# Shaping a nanobody against Cas2

The nanobody studied here covers a mostly helical surface of the bacterial CRISPR-associated protein Cas2, where aromatic rings and alanines lie among charged and polar side chains.

Target sequence: MKCYLIIYDLRKYGNYDALYEAIKSYGTWGKIAESTWAVVTSQSAAQIRDYLLRFLDNDDRLMVIKSGAEAAWKNTIAKNEWLKEQLIRV

Starting nanobody: EVQLVESGGGLVQAGGSLRLSCAASGSIANFKGMGWYRQAPGKQRVVVASIFRSGATAYSNSVKGRFTISRDNAKNTVYLQMNSLKPEDTAVYYCWLVLPSGTDYWGQGTQVTVSS

A model of the two together, with the target as the first chain:
């Protein structure tokens, strides 16, 4: 199981509810900030990107990056205990 | 391996209704997400309705309140109920399915034409 950060920049007014539900469909997820989520999955970054792209417009930006062994945060939406558990587990 | 076959498309007058079906050749009891996208001539593909394993649904703003996605696991079928159809709903409608493995399936599409 690997932890990935999902980072996007949504370029248009619109309803992105499908994107948010698709991220949650990974089962183990945490919201970091307005445009940043963490997910835990055995899938590759490319598989995550390809799945999420169907819910984005052509001009939207998306990055999926595997988290490393070191992290620090302040005032994230997800709680500290959850982040410690997921981002340090590598 | 799963094949998806759409049906229920056709010609309908504005204000009318159609129900699209997407029959899967294999079990769909365990999926990550399912849904419909459409592509009108000269336009980009747009996902219009989605249903996820949790049962959560999501709709594009252009169809919200008019379209309803549902599924029948016993028949391995996903439905799109389309009400209050408008000429701008004219497109080829495709269903899609993603398994938890990440394997992705797409149908061949069904034409919906809404006349004024």
């Amino acid at each position: 199981m690997k932890c990935y950060l999902i980072i996007y920049d949504l370029r248009k007014y619109g309803n992105y509810d499908a994107l948010y539900e698709a991220i949650k469909s990974y089962g183990t997820w945490g919201k970091i900030a307005e445009s940043t989520w963490a997910v835990v999955t055995s899938q590759s970054a490319a598989q995550i990107r390809d799945y999420l792209l169907r819910f984005l417009d052509n001009d939207d930006r998306l990055m999926v990056i595997k988290s490393g062994a070191e992290a620090a945060w302040k005032n994230t939406i997800a709680k500290n205990e959850w982040l410690k558990e997921q981002l340090i587990r590598v | 391996e799963v094949q998806l076959v759409e049906s229920g498309g056709g010609l309908v007058q504005a204000g009318g209704s159609l129900r699209l079906s997407c029959a899967a050749s294999g079990s769909i009891a365990n999926f990550k997400g399912m849904g419909w996208y459409r592509q009108a001539p000269g336009k980009q593909r747009v996902v219009v309705a989605s249903i996820f394993r949790s049962g959560a649904t999501a709709y594009s703003n252009s169809v919200k309140g008019r379209f309803t996605i549902s599924r029948d696991n016993a028949k391995n079928t996903v439905y799109l109920q389309m009400n209050s159809l408008k000429p701008e709903d004219t497109a080829v409608y495709y269903c899609w399915l993603v398994l938890p493995s990440g394997t992705d399936y797409w149908g061949q599409g069904t034409q919906v034409t809404v006349s004024s």

All structures and outcomes below come from a computational model and remain untested by experiment. Numbering runs sequentially along each chain and follows no antibody scheme.

Initially, the binder's CDR2 loop lies against target Asp17, Ala18, Glu21, Ala22 and Phe55. CDR1 meets target Tyr26 and Tyr51, while CDR3 and the framework cover target Arg54 and Phe55. Each variant alters the binder and is compared with the reference, the best design so far. Only an improvement is carried forward.

## 1. p.Trp96Asp/p.Val98Tyr

Is p.Trp96Asp/p.Val98Tyr likely to harm binding? Yes, it is likely harmful. In CDR3, Trp96 rests against target Arg54 and Phe55, and Val98 against target Tyr51. The variant has no reliable pose. Lost aromatic packing or crowding by tyrosine could be responsible.

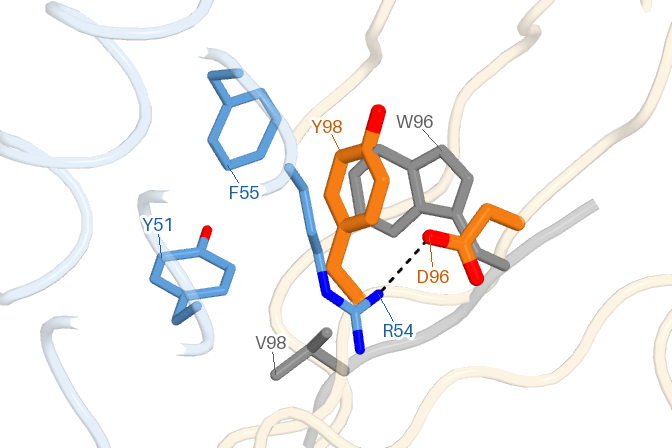
Substitutions p.Trp96Asp/p.Val98Tyr, old side chains gray and new orange, with target Tyr51, Arg54 and Phe55 in blue. Here and below, any dashes link polar atoms that lie close in one sampled model; only those that persist from model to model count as bonds in the text.

## 2. p.Tyr59Lys

Is the p.Tyr59Lys variant worse at binding than the reference? Yes, it is predicted to be worse. CDR2 Tyr59 hydrogen-bonds to target Asn15 through its backbone, and the variant cannot be placed confidently. Lysine has the same backbone, so that contact leaves the decline unexplained.

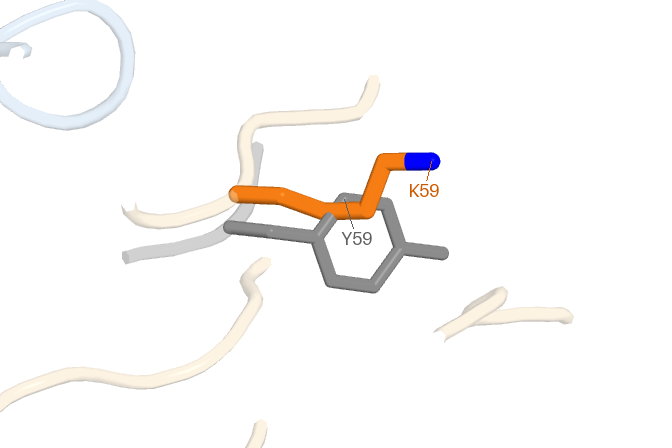
The binder at p.Tyr59Lys, with no target residue near enough to draw.

## 3. p.Phe52Tyr/p.Gly102Ala

Does p.Phe52Tyr/p.Gly102Ala improve, impair or maintain binding? It likely impairs it severely. CDR2 Phe52 nestles among target Ala18, Glu21, Ala22 and Phe55, while CDR3 Gly102 grazes target Gln43. No dependable pose remains. Burying a hydroxyl at position 52 may be costly, although the alanine could also contribute.

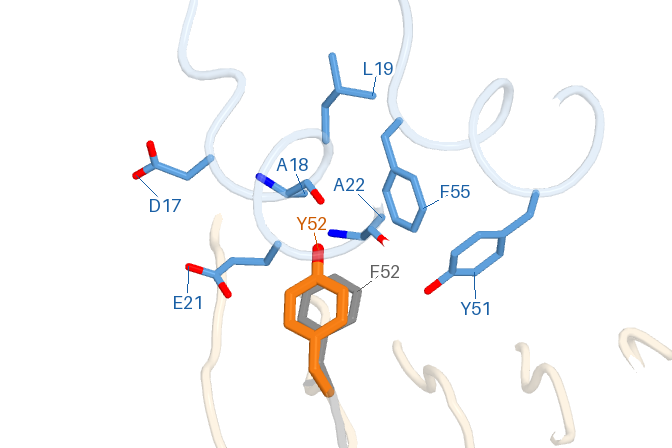
Substitution p.Phe52Tyr laid onto the earlier pose, near target Ala18, Glu21, Ala22 and Phe55.

## 4. p.Gly33Asp/p.Ser101Gln

Is there any binding benefit from p.Gly33Asp/p.Ser101Gln? Neither benefit nor harm is predicted. Where CDR1 Gly33 only brushes target Tyr51, aspartate packs against it and forms a hydrogen bond. CDR3 position 101 stays in light contact with target Gln43 and Gln47. Binder Lys32 gains a hydrogen bond to target Ser25, but binder Phe52 and Trp96 lose some packing, perhaps cancelling the gains.

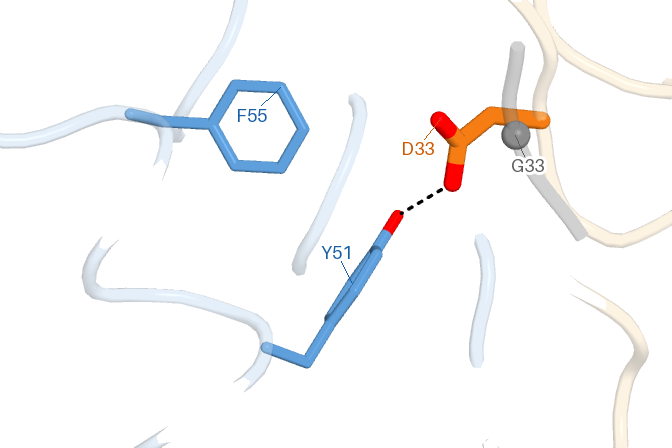
Substitution p.Gly33Asp beside target Tyr51 and Phe55.

## 5. p.Arg53Ser/p.Thr103Ala

Is the p.Arg53Ser/p.Thr103Ala variant an improvement over the reference? Yes, a predicted improvement, and both substitutions are kept. CDR2 Arg53 hardly reaches target Ser25, whereas serine hydrogen-bonds to its backbone, as binder Lys32 now does too. CDR3 position 103 has no lasting target contact before or after. Neither substitution can be credited alone.

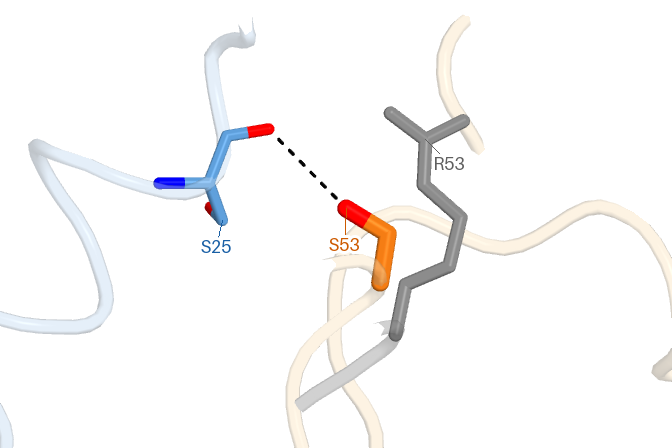
Substitution p.Arg53Ser beside target Ser25.

## 6. p.Ser50Gln

Is p.Ser50Gln likely to be harmful to binding? Yes, likely very harmful. CDR2 Ser50 sits just within reach of target Ala18 and Phe55, and glutamine leaves the pose uncertain. There may be too little room for a longer side chain.

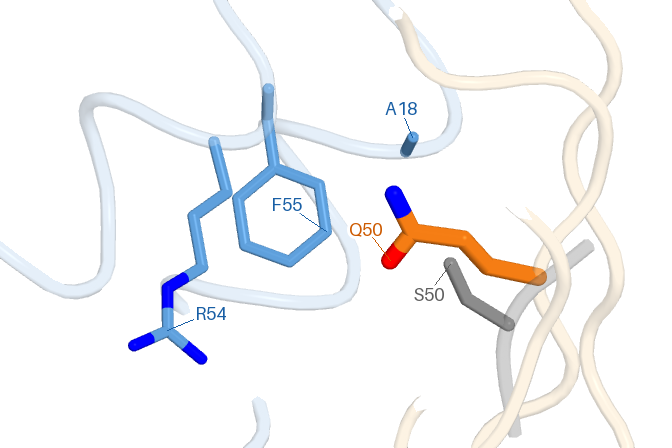
Substitution p.Ser50Gln with target Ala18, Arg54 and Phe55.

## 7. p.Lys32Val/p.Gly102Leu

Does the p.Lys32Val/p.Gly102Leu variant bind worse than the reference? Yes, far worse in the model. CDR1 Lys32 hydrogen-bonds to target Ser25 and lies against Tyr26 and Tyr51; valine only packs against Ser25 and Tyr51. Position 102 still skims target Gln43 and Gln47. CDR3 gains contacts elsewhere, but binder Tyr59 and Asn61 release target Asn15, suggesting an unfavorable shift that either substitution could cause.

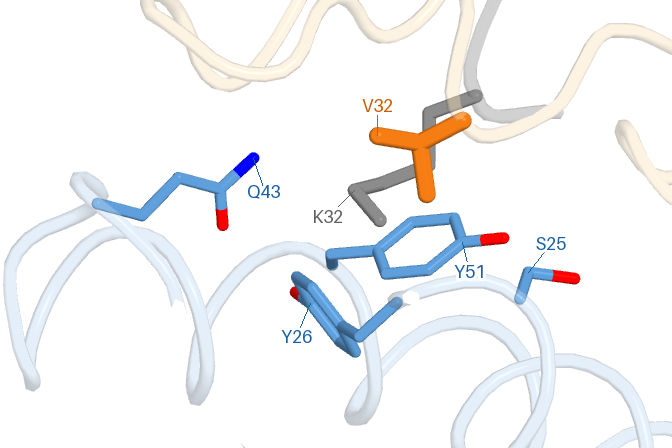
Substitution p.Lys32Val with target Ser25, Tyr26, Gln43 and Tyr51.

## 8. p.Ser53Ile

Would you estimate that p.Ser53Ile improves, impairs or maintains binding? It likely maintains it. Isoleucine in CDR2 only brushes target Ser25, whose backbone loses its hydrogen bonds to binder positions 53 and 32. Those bonds therefore appear dispensable.

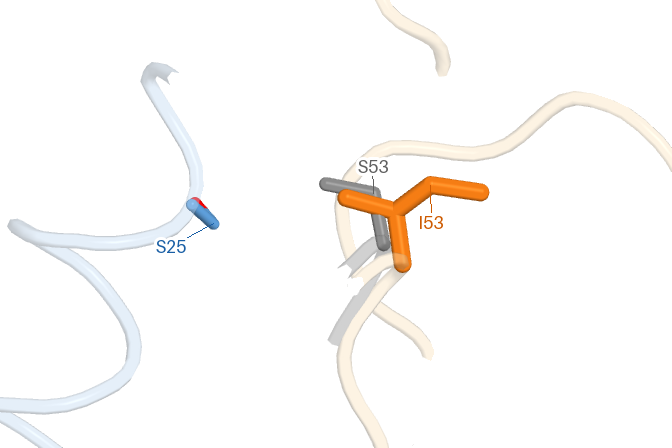
Substitution p.Ser53Ile beside target Ser25.

## 9. p.Ser101Ala

Does p.Ser101Ala bring any binding benefit? No benefit is expected, and no harm. The backbone hydrogen bond from CDR3 Ser101 to target Gln47 gives way to faint contact with Gln43 and Gln47. As with glutamine earlier, the position seems tolerant.

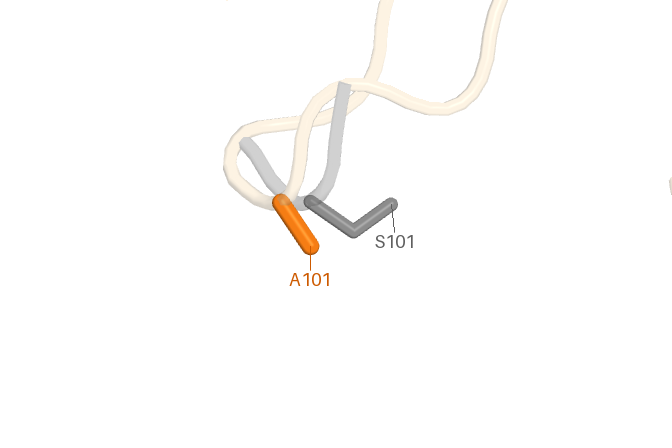
The binder at p.Ser101Ala, with no target residue near enough to draw.

## 10. p.Phe52Asp

Does the p.Phe52Asp variant improve on the reference? No, it is a large predicted step backward. CDR2 Phe52 spans target Ala18, Glu21, Ala22, Ser25 and Phe55, and aspartate yields no trustworthy pose. It probably sacrifices nonpolar packing while bringing a negative charge near target Glu21.

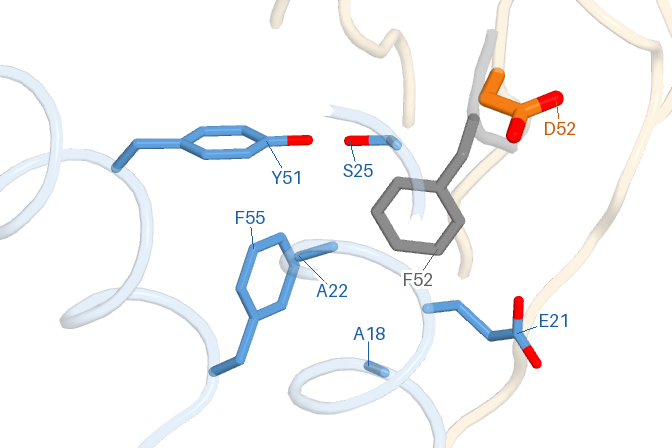
Substitution p.Phe52Asp laid onto the earlier pose, near target Ala18, Glu21, Ala22 and Phe55.

## 11. p.Ser50Tyr

Is p.Ser50Tyr likely to hurt binding? Yes, likely a great deal. Replacing the small CDR2 serine next to target Ala18 and Phe55 again leaves no convincing pose. Tyrosine and glutamine are both larger than serine, which points to crowding.

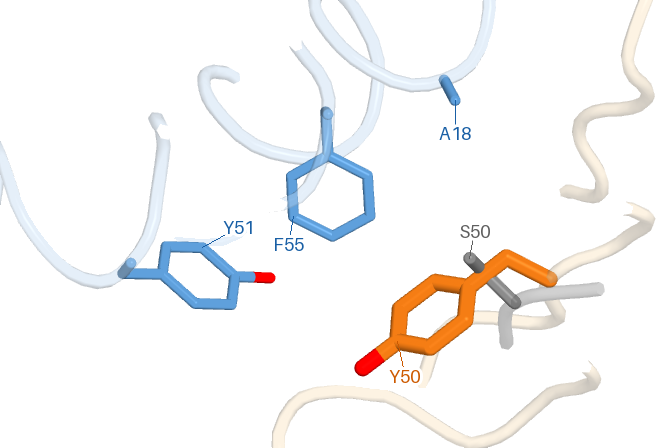
Substitution p.Ser50Tyr with target Ala18, Tyr51 and Phe55.

## 12. p.Lys32Met/p.Phe52Arg

Is the p.Lys32Met/p.Phe52Arg variant a worse binder than the reference? Yes, it is computed to be far worse. In the reference, CDR1 Lys32 covers target Tyr26 and Tyr51, and CDR2 Phe52 the patch around target Ala22. The variant's placement is unresolved. Charged arginine plausibly suits that largely nonpolar patch poorly, though methionine's share is unknown.

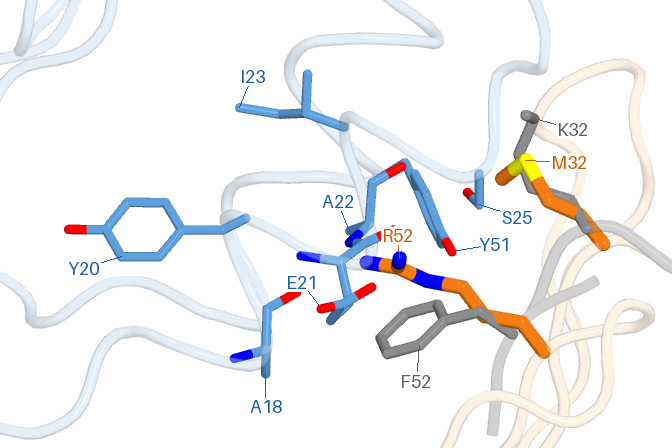
Substitutions p.Lys32Met/p.Phe52Arg laid onto the earlier pose, near target Ala18, Glu21, Ala22, Ser25 and Tyr51.

## 13. p.Ala58Tyr

Will p.Ala58Tyr improve, impair or maintain binding? It likely impairs it. CDR2 Ala58 fits against target Asp17 and Ala18. Tyrosine instead lies against target Phe55 and Leu56 and hydrogen-bonds to the backbone of Leu56 and Asp57. Other CDR2 contacts form, but the hydrogen bonds to target Ser25 disappear and binder Val47 leaves target Phe55. The ring seems to push the binder into a poorer position.

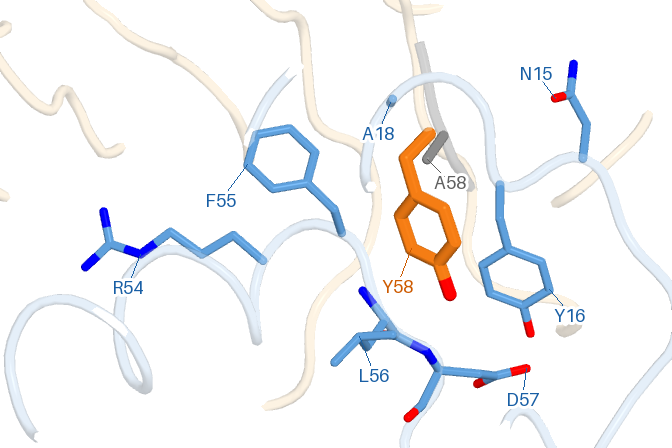
Substitution p.Ala58Tyr, with the old binder laid onto the new pose, near target Ala18, Phe55, Leu56 and Asp57.

## 14. p.Ser54Thr

Is any binding benefit gained from p.Ser54Thr? Yes, a predicted benefit, and the variant becomes the reference. This CDR2 position trades marginal contact with target Glu21 for equally marginal contact with Lys24 and Ser25. Threonine adds a methyl group, but the contacts do not explain the gain.

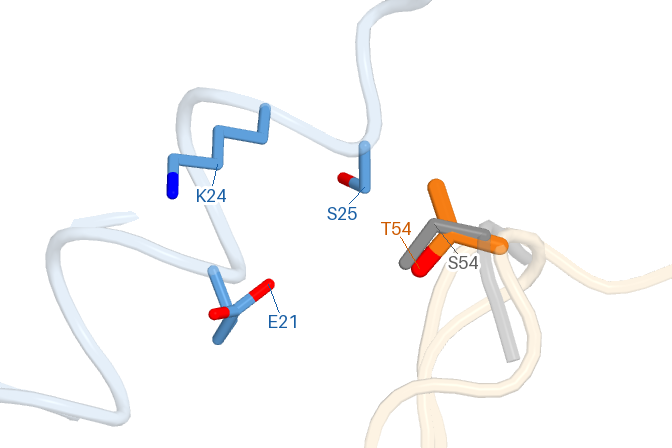
Substitution p.Ser54Thr with target Glu21, Lys24 and Ser25.

## 15. p.Lys32Leu

Is the p.Lys32Leu variant an improvement for binding Cas2? Yes, a modelled improvement, and it is carried forward. CDR1 leucine gives up lysine's hydrogen bond to target Ser25 and packs against that residue, while still covering Tyr26 and Tyr51. An uncharged, hydrophobic side chain probably suits these rings better.

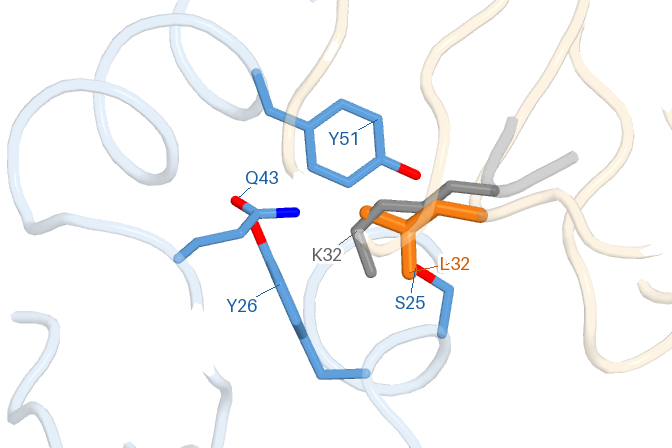
Substitution p.Lys32Leu with target Ser25, Tyr26, Gln43 and Tyr51.

## 16. p.Ser53Arg

Is p.Ser53Arg likely to damage binding? No, it is likely neutral. Serine hydrogen-bonds to the backbone of target Ser25; the restored CDR2 arginine bonds to that of both Ser25 and Tyr26. Binder Thr54 also settles against target Ser25. The extra contacts bring no evident gain, and serine holds no clear advantage in this setting.

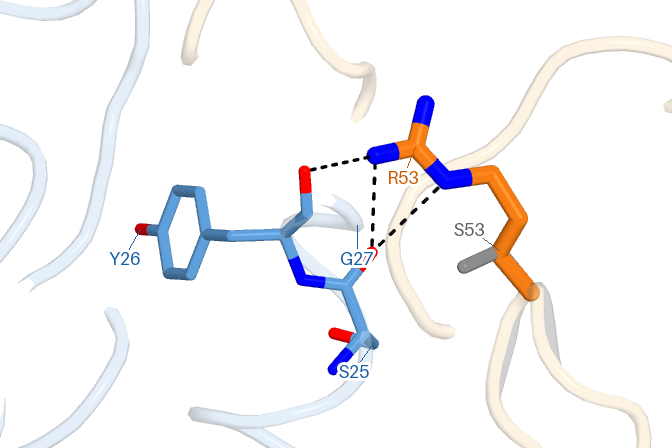
Substitution p.Ser53Arg with target Ser25, Tyr26 and Gly27.

## 17. p.Leu32Val/p.Ala56Ile

Is the p.Leu32Val/p.Ala56Ile variant worse at binding than the reference? Yes, it is predicted to be worse. CDR1 valine keeps leucine's partners and adds a backbone hydrogen bond to target Ser25, while CDR2 position 56 stays against target Glu21. CDR3 gains hydrogen bonds to target Ser42 and Gln43, but those to Asn15 vanish, and binder Val47 leaves target Phe55. Both Val32 variants lose hold of target Asn15, though neither isolates valine.

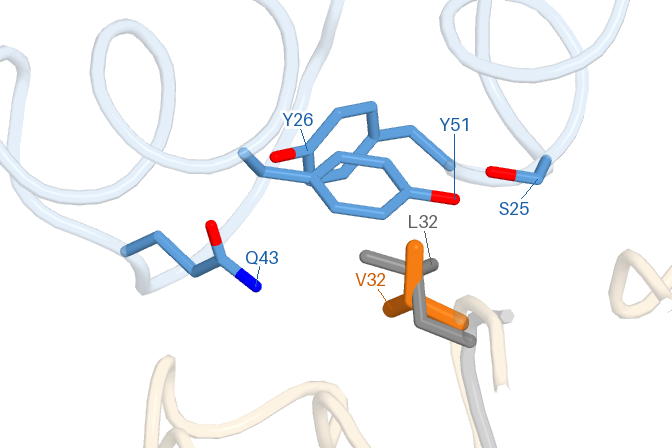
Substitution p.Leu32Val with target Ser25, Tyr26, Gln43 and Tyr51.

## What Cas2 wants from a binder

The best design carries p.Lys32Leu/p.Arg53Ser/p.Ser54Thr/p.Thr103Ala. It is predicted to bind far better than the starting nanobody, and its interface is modelled with confidence.

Final sequence: EVQLVESGGGLVQAGGSLRLSCAASGSIANFLGMGWYRQAPGKQRVVVASIFSTGATAYSNSVKGRFTISRDNAKNTVYLQMNSLKPEDTAVYYCWLVLPSGADYWGQGTQVTVSS

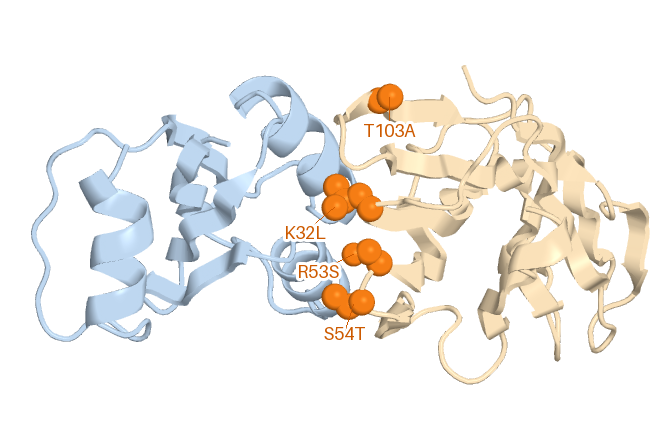
The final complex, with the target pale blue, the binder pale orange and side chains that differ from the start as orange spheres.

The predictions favor a hydrophobic center: binder Phe52 against target Ala18, Ala22 and Phe55, and binder Leu32 against target Tyr26 and Tyr51. Binder Tyr37, Val47, Trp96 and Val98 extend this packing across target Tyr51, Arg54 and Phe55. Around it, binder Asp104 forms a salt bridge with target Arg54, binder Tyr59 and Asn61 hydrogen-bond to target Asn15, and the CDR3 backbone meets target Gln43 and Gln47.

They also favor small side chains at binder positions 50 and 58, threonine over serine at 54, and tyrosine over lysine at 59, while 53 and 101 tolerate varied chemistry. They argue against charge at 52, bulk at 50 or 58, and new hydrogen bonds that come at the expense of established packing or the hold on target Asn15.